# Designing an antibody Fv against Hfq

The target was the RNA-binding protein Hfq from Alphaproteobacteria: MADKQTSLQDLFLNALRKSKTPVTMFLVKGVKLQGIVTWFDNFSVLLRRDGQSQLIYKHAISTIMPSGPLDVEGIVDSIGENGSKNPGLQEIFLNAVRRQEENVTMFLVNGVMLQGGIVAFDLFCMLLQREGMSQLVYKHAVSTVQPAHPLNLADEQAAGDA

The starting Fv, with its heavy (H:) and light (L:) chains each numbered sequentially: VH: QVQLVQSGAEVKKPGASVKVSCKAFGYNFTHYAIHWVRQAPGQGLEWVGWIDPFKGKTRYAQKFQGRVTMTRDTSISTAYMELSRLRSDDTAVYYCARLNFNYDEITASWGQGTMVTVSS VL: DIQMTQSPSSVSASVGDRVTIACQASQYLFNALNWYQQRPGKAPQLLIYKASSLQSGVPSRFSGSGSGTDFTLTINSLQPEDFATYYCQQTLSYPWTFGGGTKLEIK

In silico complex, binder last:
């Protein structure tokens, strides 16, 4: 009954489940799992491979990468501009990256480095896209986000006051 | 096993356009971007842009913005690069390449190159 | 745009020699740097990615080192097939940019 606001995470996971797109799931401890998302709830994801199912707790996940292209335009459009959250530093920063279409380097807590553009985000996740390929990144797995070029935050504060 | 086969050499006059093709073999064409890189005779390499064959999304280097158009035909696994209003300094070998340096999936396959000569 | 400065522009060396090629970036790259080999009349071939990782099928006499702004390609015990032009490339941001190249010639 708490489905009034659709999250990036839920839209992405549901798209994977419906399309049966194979994924690679990277865990925070460096383990790589492969399979099809068949179910998920607030705390966990069910991954199936070769007729075997695994329950993976979301707190253990770094990223979820589809094995091929996934049409995310509908997801990005549904998230749109964030108008419901108070603008804190994280939201101002991530909106600046997204609106200025800035390429970033993300450093994960496990030492992995990712590169791409942030095309959407919600409370728990960011959607990273590079050259047409998307992956869902859990914020708890990220240590830093660094833009390729200096970011103009003053303009984003002015844009965010509307 | 991955192979990119490009169209043949072209000779053009200044002000004309050229369209180079790049046919992909040995992989799922829509799963990887195609990059275009050029090399003037005796010079270094210059990135032109990329196309995502799945949605047709493109990104171009600023110096080519407005003159380059990248397209694809997924039914024949072929990418295209068209360069308009040609100048003599557009004379180069034009390469298509499947380049991916993400995470743990590294690919780098290049076409054989297409020589485009622009002369009066 | 990130400028890539490669040195030397050419090197004359003999089979069996050790050669070092330098690449300097105008901005901090972390490890977002590749090395390519290009033989005359051929497309570039990837040798090294992420500054130091050897591409599959590339002989172990090739190695890459460095991080940040200063990077080095080293070729140990040159072979006849190694006489080519070498390019560094940054992949941190678009446009991707290449060094000016180092032509390795037989002495």
């Amino acid at each position: 009954m708490a489905d009034k606001q659709t999250s990036l995470q839920d839209l992405f996971l549901n798209a994977l489940r419906k399309s049966k797109t194979p994924v690679t799931m990277f865990l925070v401890k460096g383990v790589k799992l492969q399979g099809i998302v068949t179910w998920f709830d607030n705390f966990s994801v069910l991954l199936r491979r070769d007729g075997q199912s695994q329950l993976i707790y979301k707190h253990a996940i770094s990223t979820i990468m589809p094995s091929g292209p996934l049409d995310v335009e509908g997801i990005v459009d549904s998230i749109g501009e964030n108008g419901s959250k108070n603008p804190g530093l994280q939201e101002i920063f991530l909106n600046a990256v997204r609106r200025q279409e800035e390429n970033v380097t993300m450093f994960l807590v496990n030492g992995v480095m990712l590169q791409g553009g942030i095309v959407a985000f919600d409370l728990f996740c960011m959607l990273l896209q590079r050259e047409g390929m998307s992956q869902l990144v859990y914020k708890h797995a990220v240590s830093t986000v660094q833009p390729a070029h200096p970011l103009n935050l003053a303009d984003e504060q002015a844009a965010g006051d509307a | 096993q991955v192979q990119l086969v490009q169209s043949g050499a072209e000779v053009k006059k200044p002000g004309a356009s050229v369209k180079v093709s790049c046919k992909a073999f040995g992989y799922n064409f829509t799963h990887y971007a195609i990059h275009w890189v050029r090399q003037a005779p005796g010079q270094g390499l210059e990135w032109v842009g990329w196309i995502d064959p799945f949605k047709g999304k493109t990104r171009y280097a600023q110096k080519f913005q407005g003159r380059v158009t990248m397209t694809r035909d997924t039914s024949i696994s072929t990418a295209y690069m068209e360069l308009s209003r040609l100048r003599s300094d557009d004379t180069a070998v034009y390469y298509c390449a499947r380049l991916n340096f993400n995470y743990d999936e590294i690919t780098a396959s290049w076409g054989q190159g297409t020589m485009v000569t622009v002369s009066s | 745009d990130i400028q890539m400065t490669q040195s030397p522009s050419s090197v004359s060396a003999s089979v069996g020699d050790r050669v070092t090629i330098a690449c300097q970036a105008s901005q901090y790259l972390f490890n977002a740097l590749n090395w390519y080999q290009q033989r005359p009349g051929k497309a570039p071939q990837l040798l090294i990615y992420k500054a130091s990782s050897l591409q599959s099928g590339v002989p172990s006499r090739f190695s890459g080192s460095g991080s940040g702004t200063d990077f080095t390609l080293t070729i140990n015990s040159l072979q006849p097939e190694d006489f080519a032009t070498y390019y560094c490339q940054q992949t941190l941001s678009y446009p991707w940019t290449f060094g000016g190249g180092t032509k390795l010639e037989i002495k």

All structures and binding effects were computed rather than measured, and may be mistaken.

## Round 1: L:A32R

L:Ala32 in CDR-L1, which only grazed target Gln115, was replaced by arginine. Predicted affinity decreased sharply. The complex could not be modelled with confidence, so the reason was uncertain, but a long, charged side chain probably lacked room where a methyl group had fitted. The starting design remained the baseline.

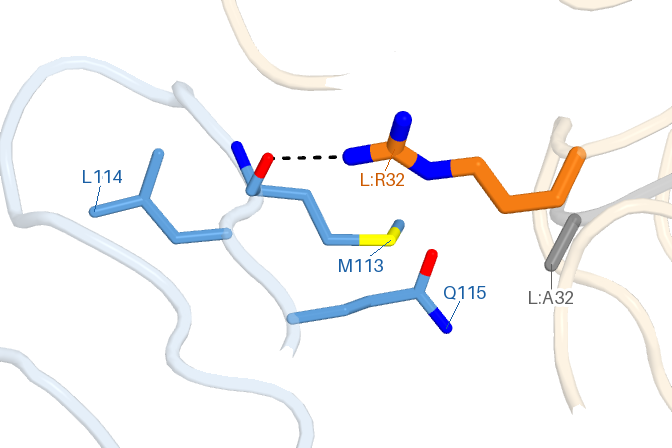
L:A32R beside target Met113, Leu114 and Gln115, with the old side chain in gray, the new one in orange and the target's residues in blue. Only one of the repeated predictions is pictured each time, with dashes for its possible hydrogen bonds; a bond that most other predictions lack is treated as absent in the text.

## Round 2: L:F30Y

This swap added a hydroxyl to L:Phe30, a CDR-L1 ring lying against target Phe107, Met113 and Gln146. Computed binding went up, and the variant became the baseline. Tyrosine touched the same residues, so the contacts alone did not explain the gain. It may have suited a mixed patch, offering a ring to the hydrophobic side chains and a polar tip to glutamine or water.

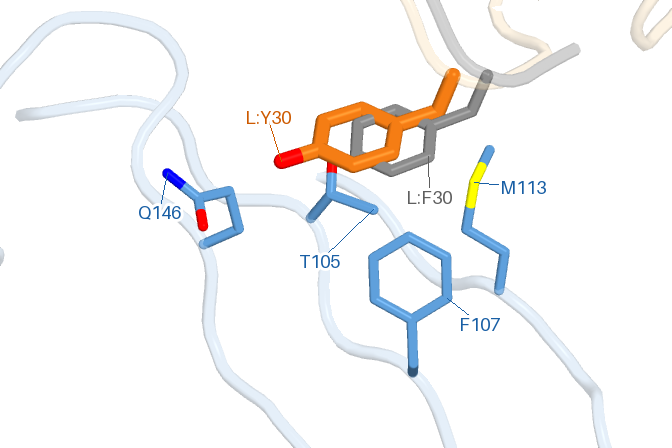
L:F30Y with target Thr105, Phe107, Met113 and Gln146.

## Round 3: H:T30K + L:Y30F

H:Thr30 in CDR-H1, in marginal contact with target Pro69, became lysine, while L:Tyr30, against target Phe107, Met113 and Gln146, returned to phenylalanine. The pair scored below the baseline and was dropped. No reliable structure emerged. Undoing the previous swap could have accounted for the decline, leaving the lysine's own effect unclear.

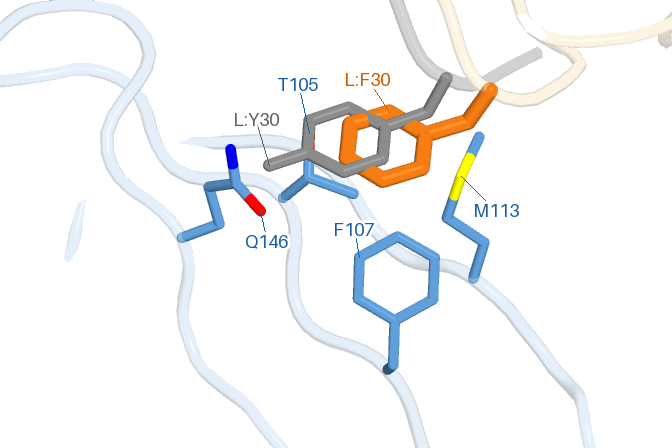
L:Y30F among target Thr105, Phe107, Met113 and Gln146.

## Round 4: L:Y94F

L:Tyr94 in CDR-L3 rested against target Glu131 and hydrogen-bonded to it. With phenylalanine in its place, computed binding went down steeply, so tyrosine stayed. The variant's placement on Hfq was uncertain, but only a hydroxyl had been removed, which suggested that Glu131 needed a polar partner here. Covering a carboxylate is costly unless something replaces its hydrogen bonds to water.

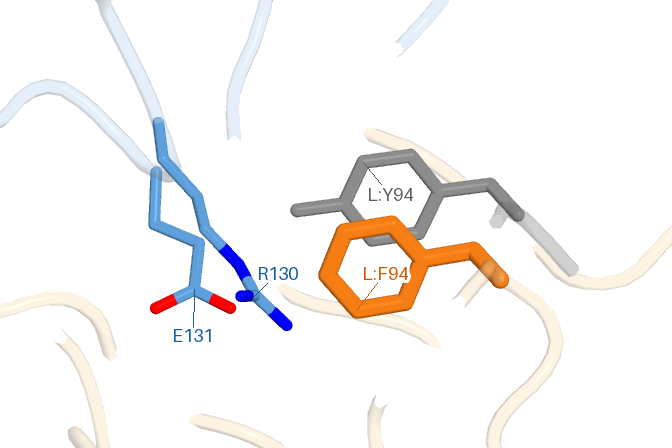
L:Y94F next to target Arg130 and Glu131.

## Round 5: H:D52Y

In CDR-H2, H:Asp52 sat against target Gly132 and was changed to tyrosine. Predicted affinity increased, and the swap joined the baseline.

The ring kept the Gly132 contact and reached target Met133. Elsewhere, H:His31 gained contact with target Ser67, H:Tyr32 with Met133, and H:Asn102 with Arg130. Glycine leaves its backbone accessible to a flat ring, and methionine is a good partner for aromatics, so fuller packing was a plausible cause. Removing a negative charge near target Glu131 may also have helped.

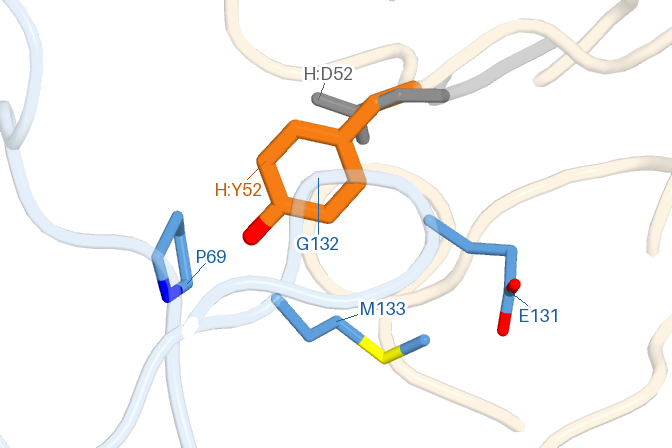
H:D52Y with target Pro69, Glu131, Gly132 and Met133.

## Round 6: H:H31P

Proline replaced H:His31 in CDR-H1, which hydrogen-bonded to the backbone of target Pro66 and Gly68 and lay along Ser67, Gly68 and Pro69. The variant scored far below the baseline and was discarded.

Only the Gly68 contact survived at this position, and H:Phe54 lost touch with target Asp71. Proline has no hydrogen-bond donor and restricts its own backbone, so it probably left the target loop unpartnered and may have reshaped CDR-H1 too.

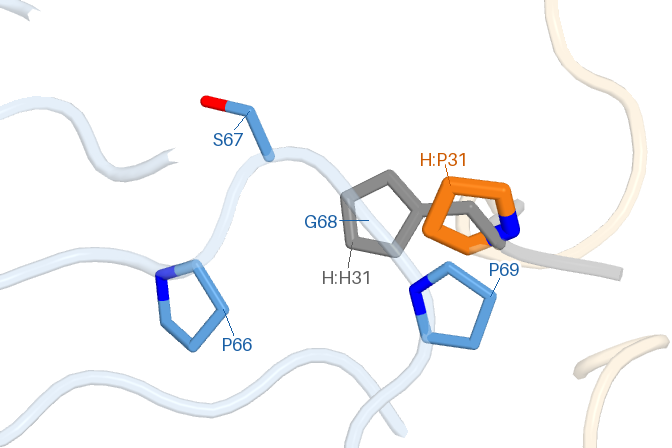
H:H31P along target Pro66, Ser67, Gly68 and Pro69.

## Round 7: H:A33V

H:Ala33, a CDR-H1 residue touching target Glu131, was enlarged to valine. A large decrease in predicted affinity followed, and alanine was retained. There was no trustworthy model to inspect, but valine branches close to the backbone and may have crowded the glutamate away from its other partners.

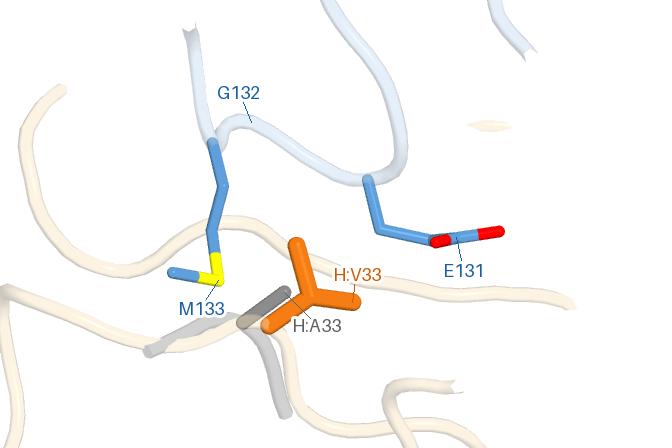
H:A33V near target Glu131, Gly132 and Met133.

## Round 8: H:E105F

H:Glu105 in CDR-H3, which just brushed target Met65, became phenylalanine. Computed binding was essentially unchanged, and the swap was not kept. The ring did meet target Thr24, Phe26 and Met65, a chemically reasonable setting for it. The contacts did not reveal why this extra packing brought no benefit.

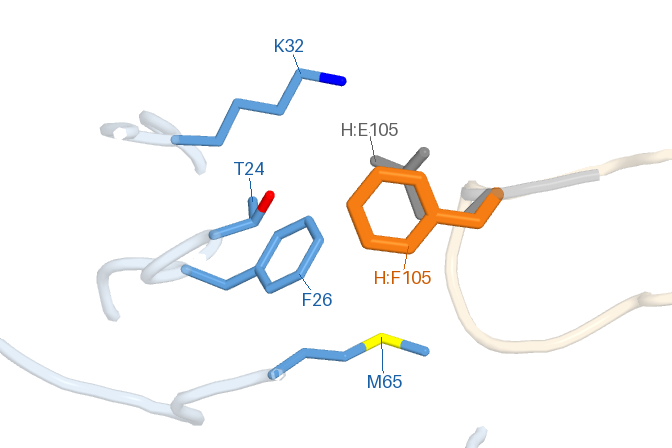
H:E105F with target Thr24, Phe26, Lys32 and Met65.

## Round 9: H:F101I + L:L92F

H:Phe101 in CDR-H3, lightly touching target Arg130, became isoleucine. L:Leu92 in CDR-L3, whose backbone hydrogen-bonded to target Asn103, became phenylalanine. Together they scored about level with the baseline, which stood.

The isoleucine remained marginal, while L:Phe92 kept the backbone bond and reached target Ala148. H:Tyr52 gained contact with target Glu131, and hydrogen bonds formed from H:Tyr103 to target Asn110 and from L:Tyr30 to target Gln146. However, target Arg130 lost its contact with H:Asn102 and its bond to the L:Thr91 backbone. Gains and losses may have cancelled, though neither swap was tested alone.

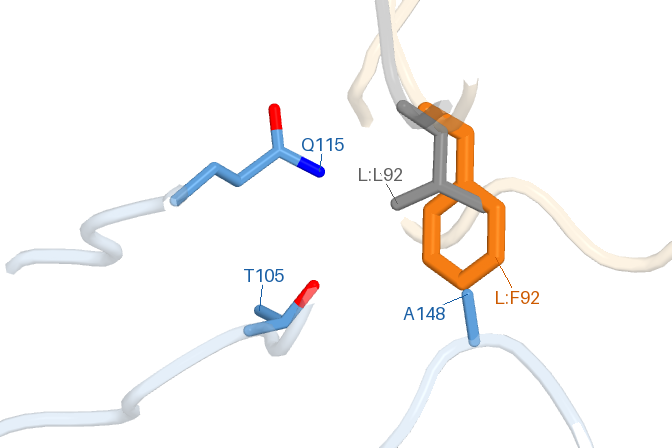
L:L92F beside target Thr105, Gln115 and Ala148.

## Round 10: H:K57E

This swap reversed the charge of H:Lys57, a CDR-H2 residue hydrogen-bonded to target Gln129. Computed binding went down, and lysine stayed. The glutamate lost that bond and only skimmed target Gln129 and Gly132. Beyond the missing bond, an acid probably sat poorly near a target surface that already carried Glu73 and Glu131.

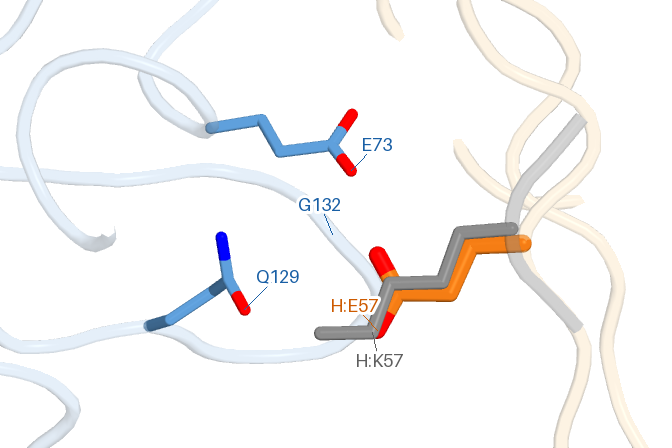
H:K57E with target Glu73, Gln129 and Gly132.

## Round 11: L:S93L + L:Y94K

In CDR-L3, L:Ser93, which had no persistent target contact, became leucine, and L:Tyr94, hydrogen-bonded to target Glu131, became lysine. Predicted affinity held roughly steady, and neither swap was carried forward.

The leucine settled against target Asn103 and Ala148. The lysine formed a salt bridge with Glu131 but approached the like-charged target Arg130, and H:Tyr32 lost contact with target Met133. Set beside round 4, this suggested that lysine could partner Glu131 where phenylalanine could not, although the leucine's packing might have masked a cost.

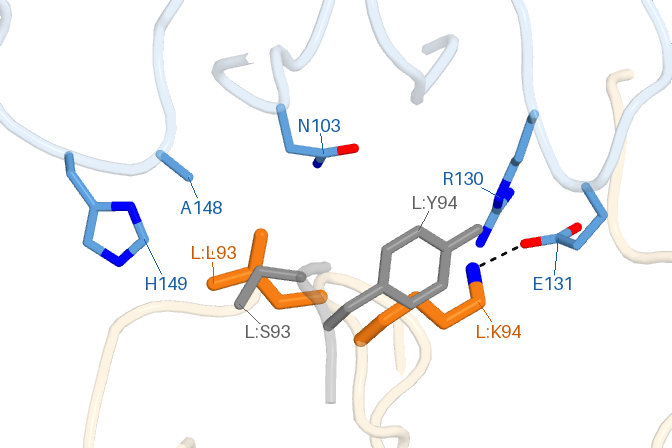
L:S93L + L:Y94K with target Asn103, Arg130, Glu131, Ala148 and His149.

## Round 12: H:Y103F

H:Tyr103 in CDR-H3, nestled among target Phe26, Leu108, Val112 and Leu114, was changed to phenylalanine. The variant scored on a par with the baseline, so tyrosine remained. The new ring kept these contacts except Leu108. This hydrophobic patch apparently depended mainly on the ring. The same chemical change had been costly at L:Tyr94, where the hydroxyl had a charged partner.

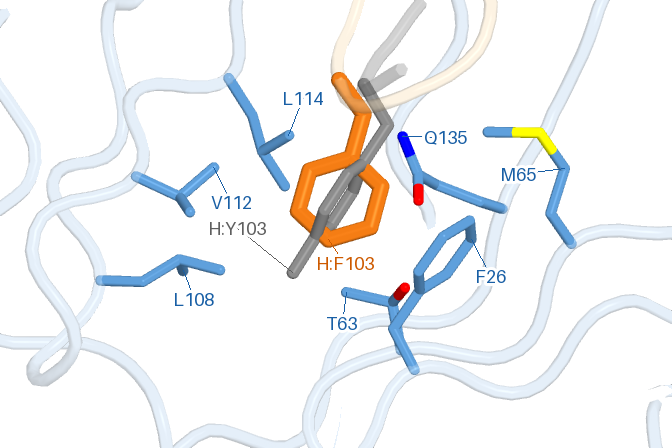
H:Y103F amid target residues including Phe26, Leu108, Val112 and Leu114.

## Round 13: H:N100L + L:S93D

H:Asn100 in CDR-H3, which scarcely reached target Met133, became leucine, and L:Ser93, without a regular target partner, became aspartate. Computed binding went up, and both swaps entered the baseline.

H:Leu100 pressed against Met133, a natural hydrophobic pairing. L:Asp93 hydrogen-bonded to target Asn103 and His149, both able to donate to a carboxylate, and touched Ala148. H:Tyr52 also gained contact with target Glu131, while H:Asn102 lost target Arg130. The new packing, the new hydrogen bonds or both could have produced the gain.

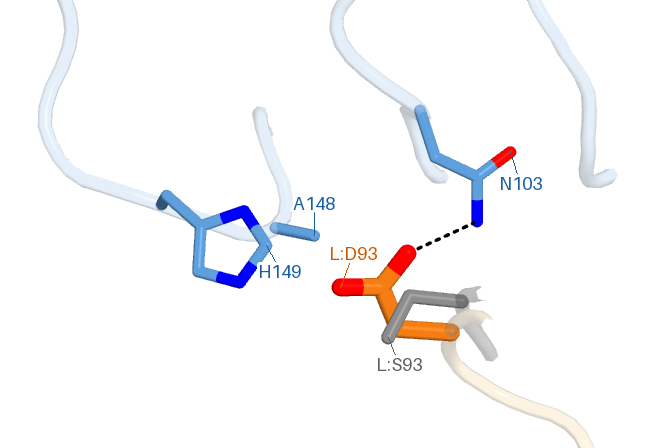
L:S93D next to target Asn103, Ala148 and His149.

## Round 14: H:Y52R

Arginine replaced H:Tyr52, which spanned target Glu131, Gly132 and Met133. Predicted affinity decreased greatly, and the baseline was kept. No dependable binding geometry was found. Since both aspartate and arginine fared worse than tyrosine here, the site seemed to prefer a neutral ring to either charge, despite the nearby glutamate.

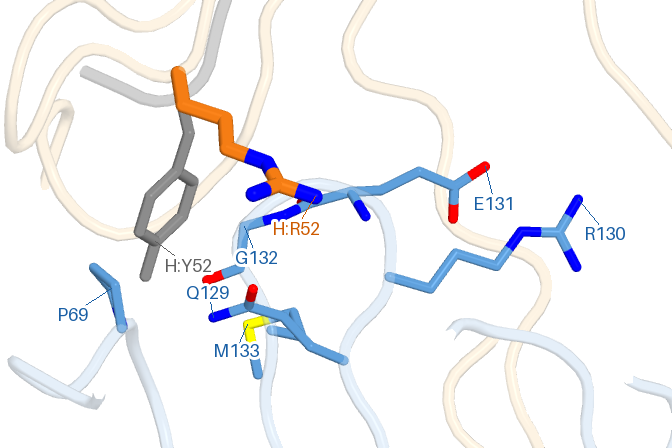
H:Y52R with target Pro69 and the stretch from Gln129 to Met133.

## The final design

The best design came from round 13 and carried H:D52Y + H:N100L + L:F30Y + L:S93D. It scored far above the start, and its interface was predicted with moderate confidence.

Its sequence: VH: QVQLVQSGAEVKKPGASVKVSCKAFGYNFTHYAIHWVRQAPGQGLEWVGWIYPFKGKTRYAQKFQGRVTMTRDTSISTAYMELSRLRSDDTAVYYCARLLFNYDEITASWGQGTMVTVSS VL: DIQMTQSPSSVSASVGDRVTIACQASQYLYNALNWYQQRPGKAPQLLIYKASSLQSGVPSRFSGSGSGTDFTLTINSLQPEDFATYYCQQTLDYPWTFGGGTKLEIK

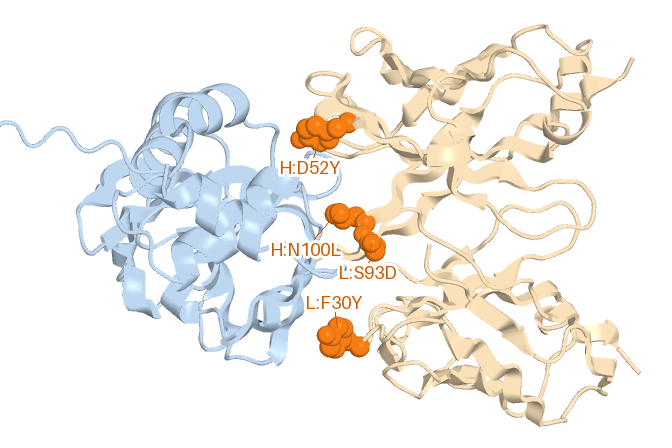
The whole final complex, with Hfq in pale blue, the Fv in pale orange and the side chains that differ from the start as orange spheres.

## What Hfq wanted from a binder

The predictions favored a close fit around target residues Gln129 to Met133. Glu131, surrounded by H:Ala33, H:His35, H:Trp50, H:Tyr52, L:Tyr94 and L:Trp96, appeared to need a polar partner at L:94 and a small side chain at H:33. A neutral aromatic at H:52 covered Gly132 and Met133, and lysine at H:57 bonded to Gln129. Leucine at H:100, against Met133, and aspartate at L:93, facing target Asn103 and His149, were favored as a pair.

Further out, the models preferred a hydrogen-bonding histidine at H:31 for the target's Pro66 to Pro69 stretch, and tyrosine at L:30 over target Phe107 and Met113. Either tyrosine or phenylalanine served at H:103, on the hydrophobic patch around target Phe26.

The predictions argued against arginine at L:32, branching at H:33, proline at H:31, a charge at H:52, an acid at H:57 and a purely nonpolar ring at L:94. Extra contact alone, as with phenylalanine at H:105, was not enough to increase predicted affinity.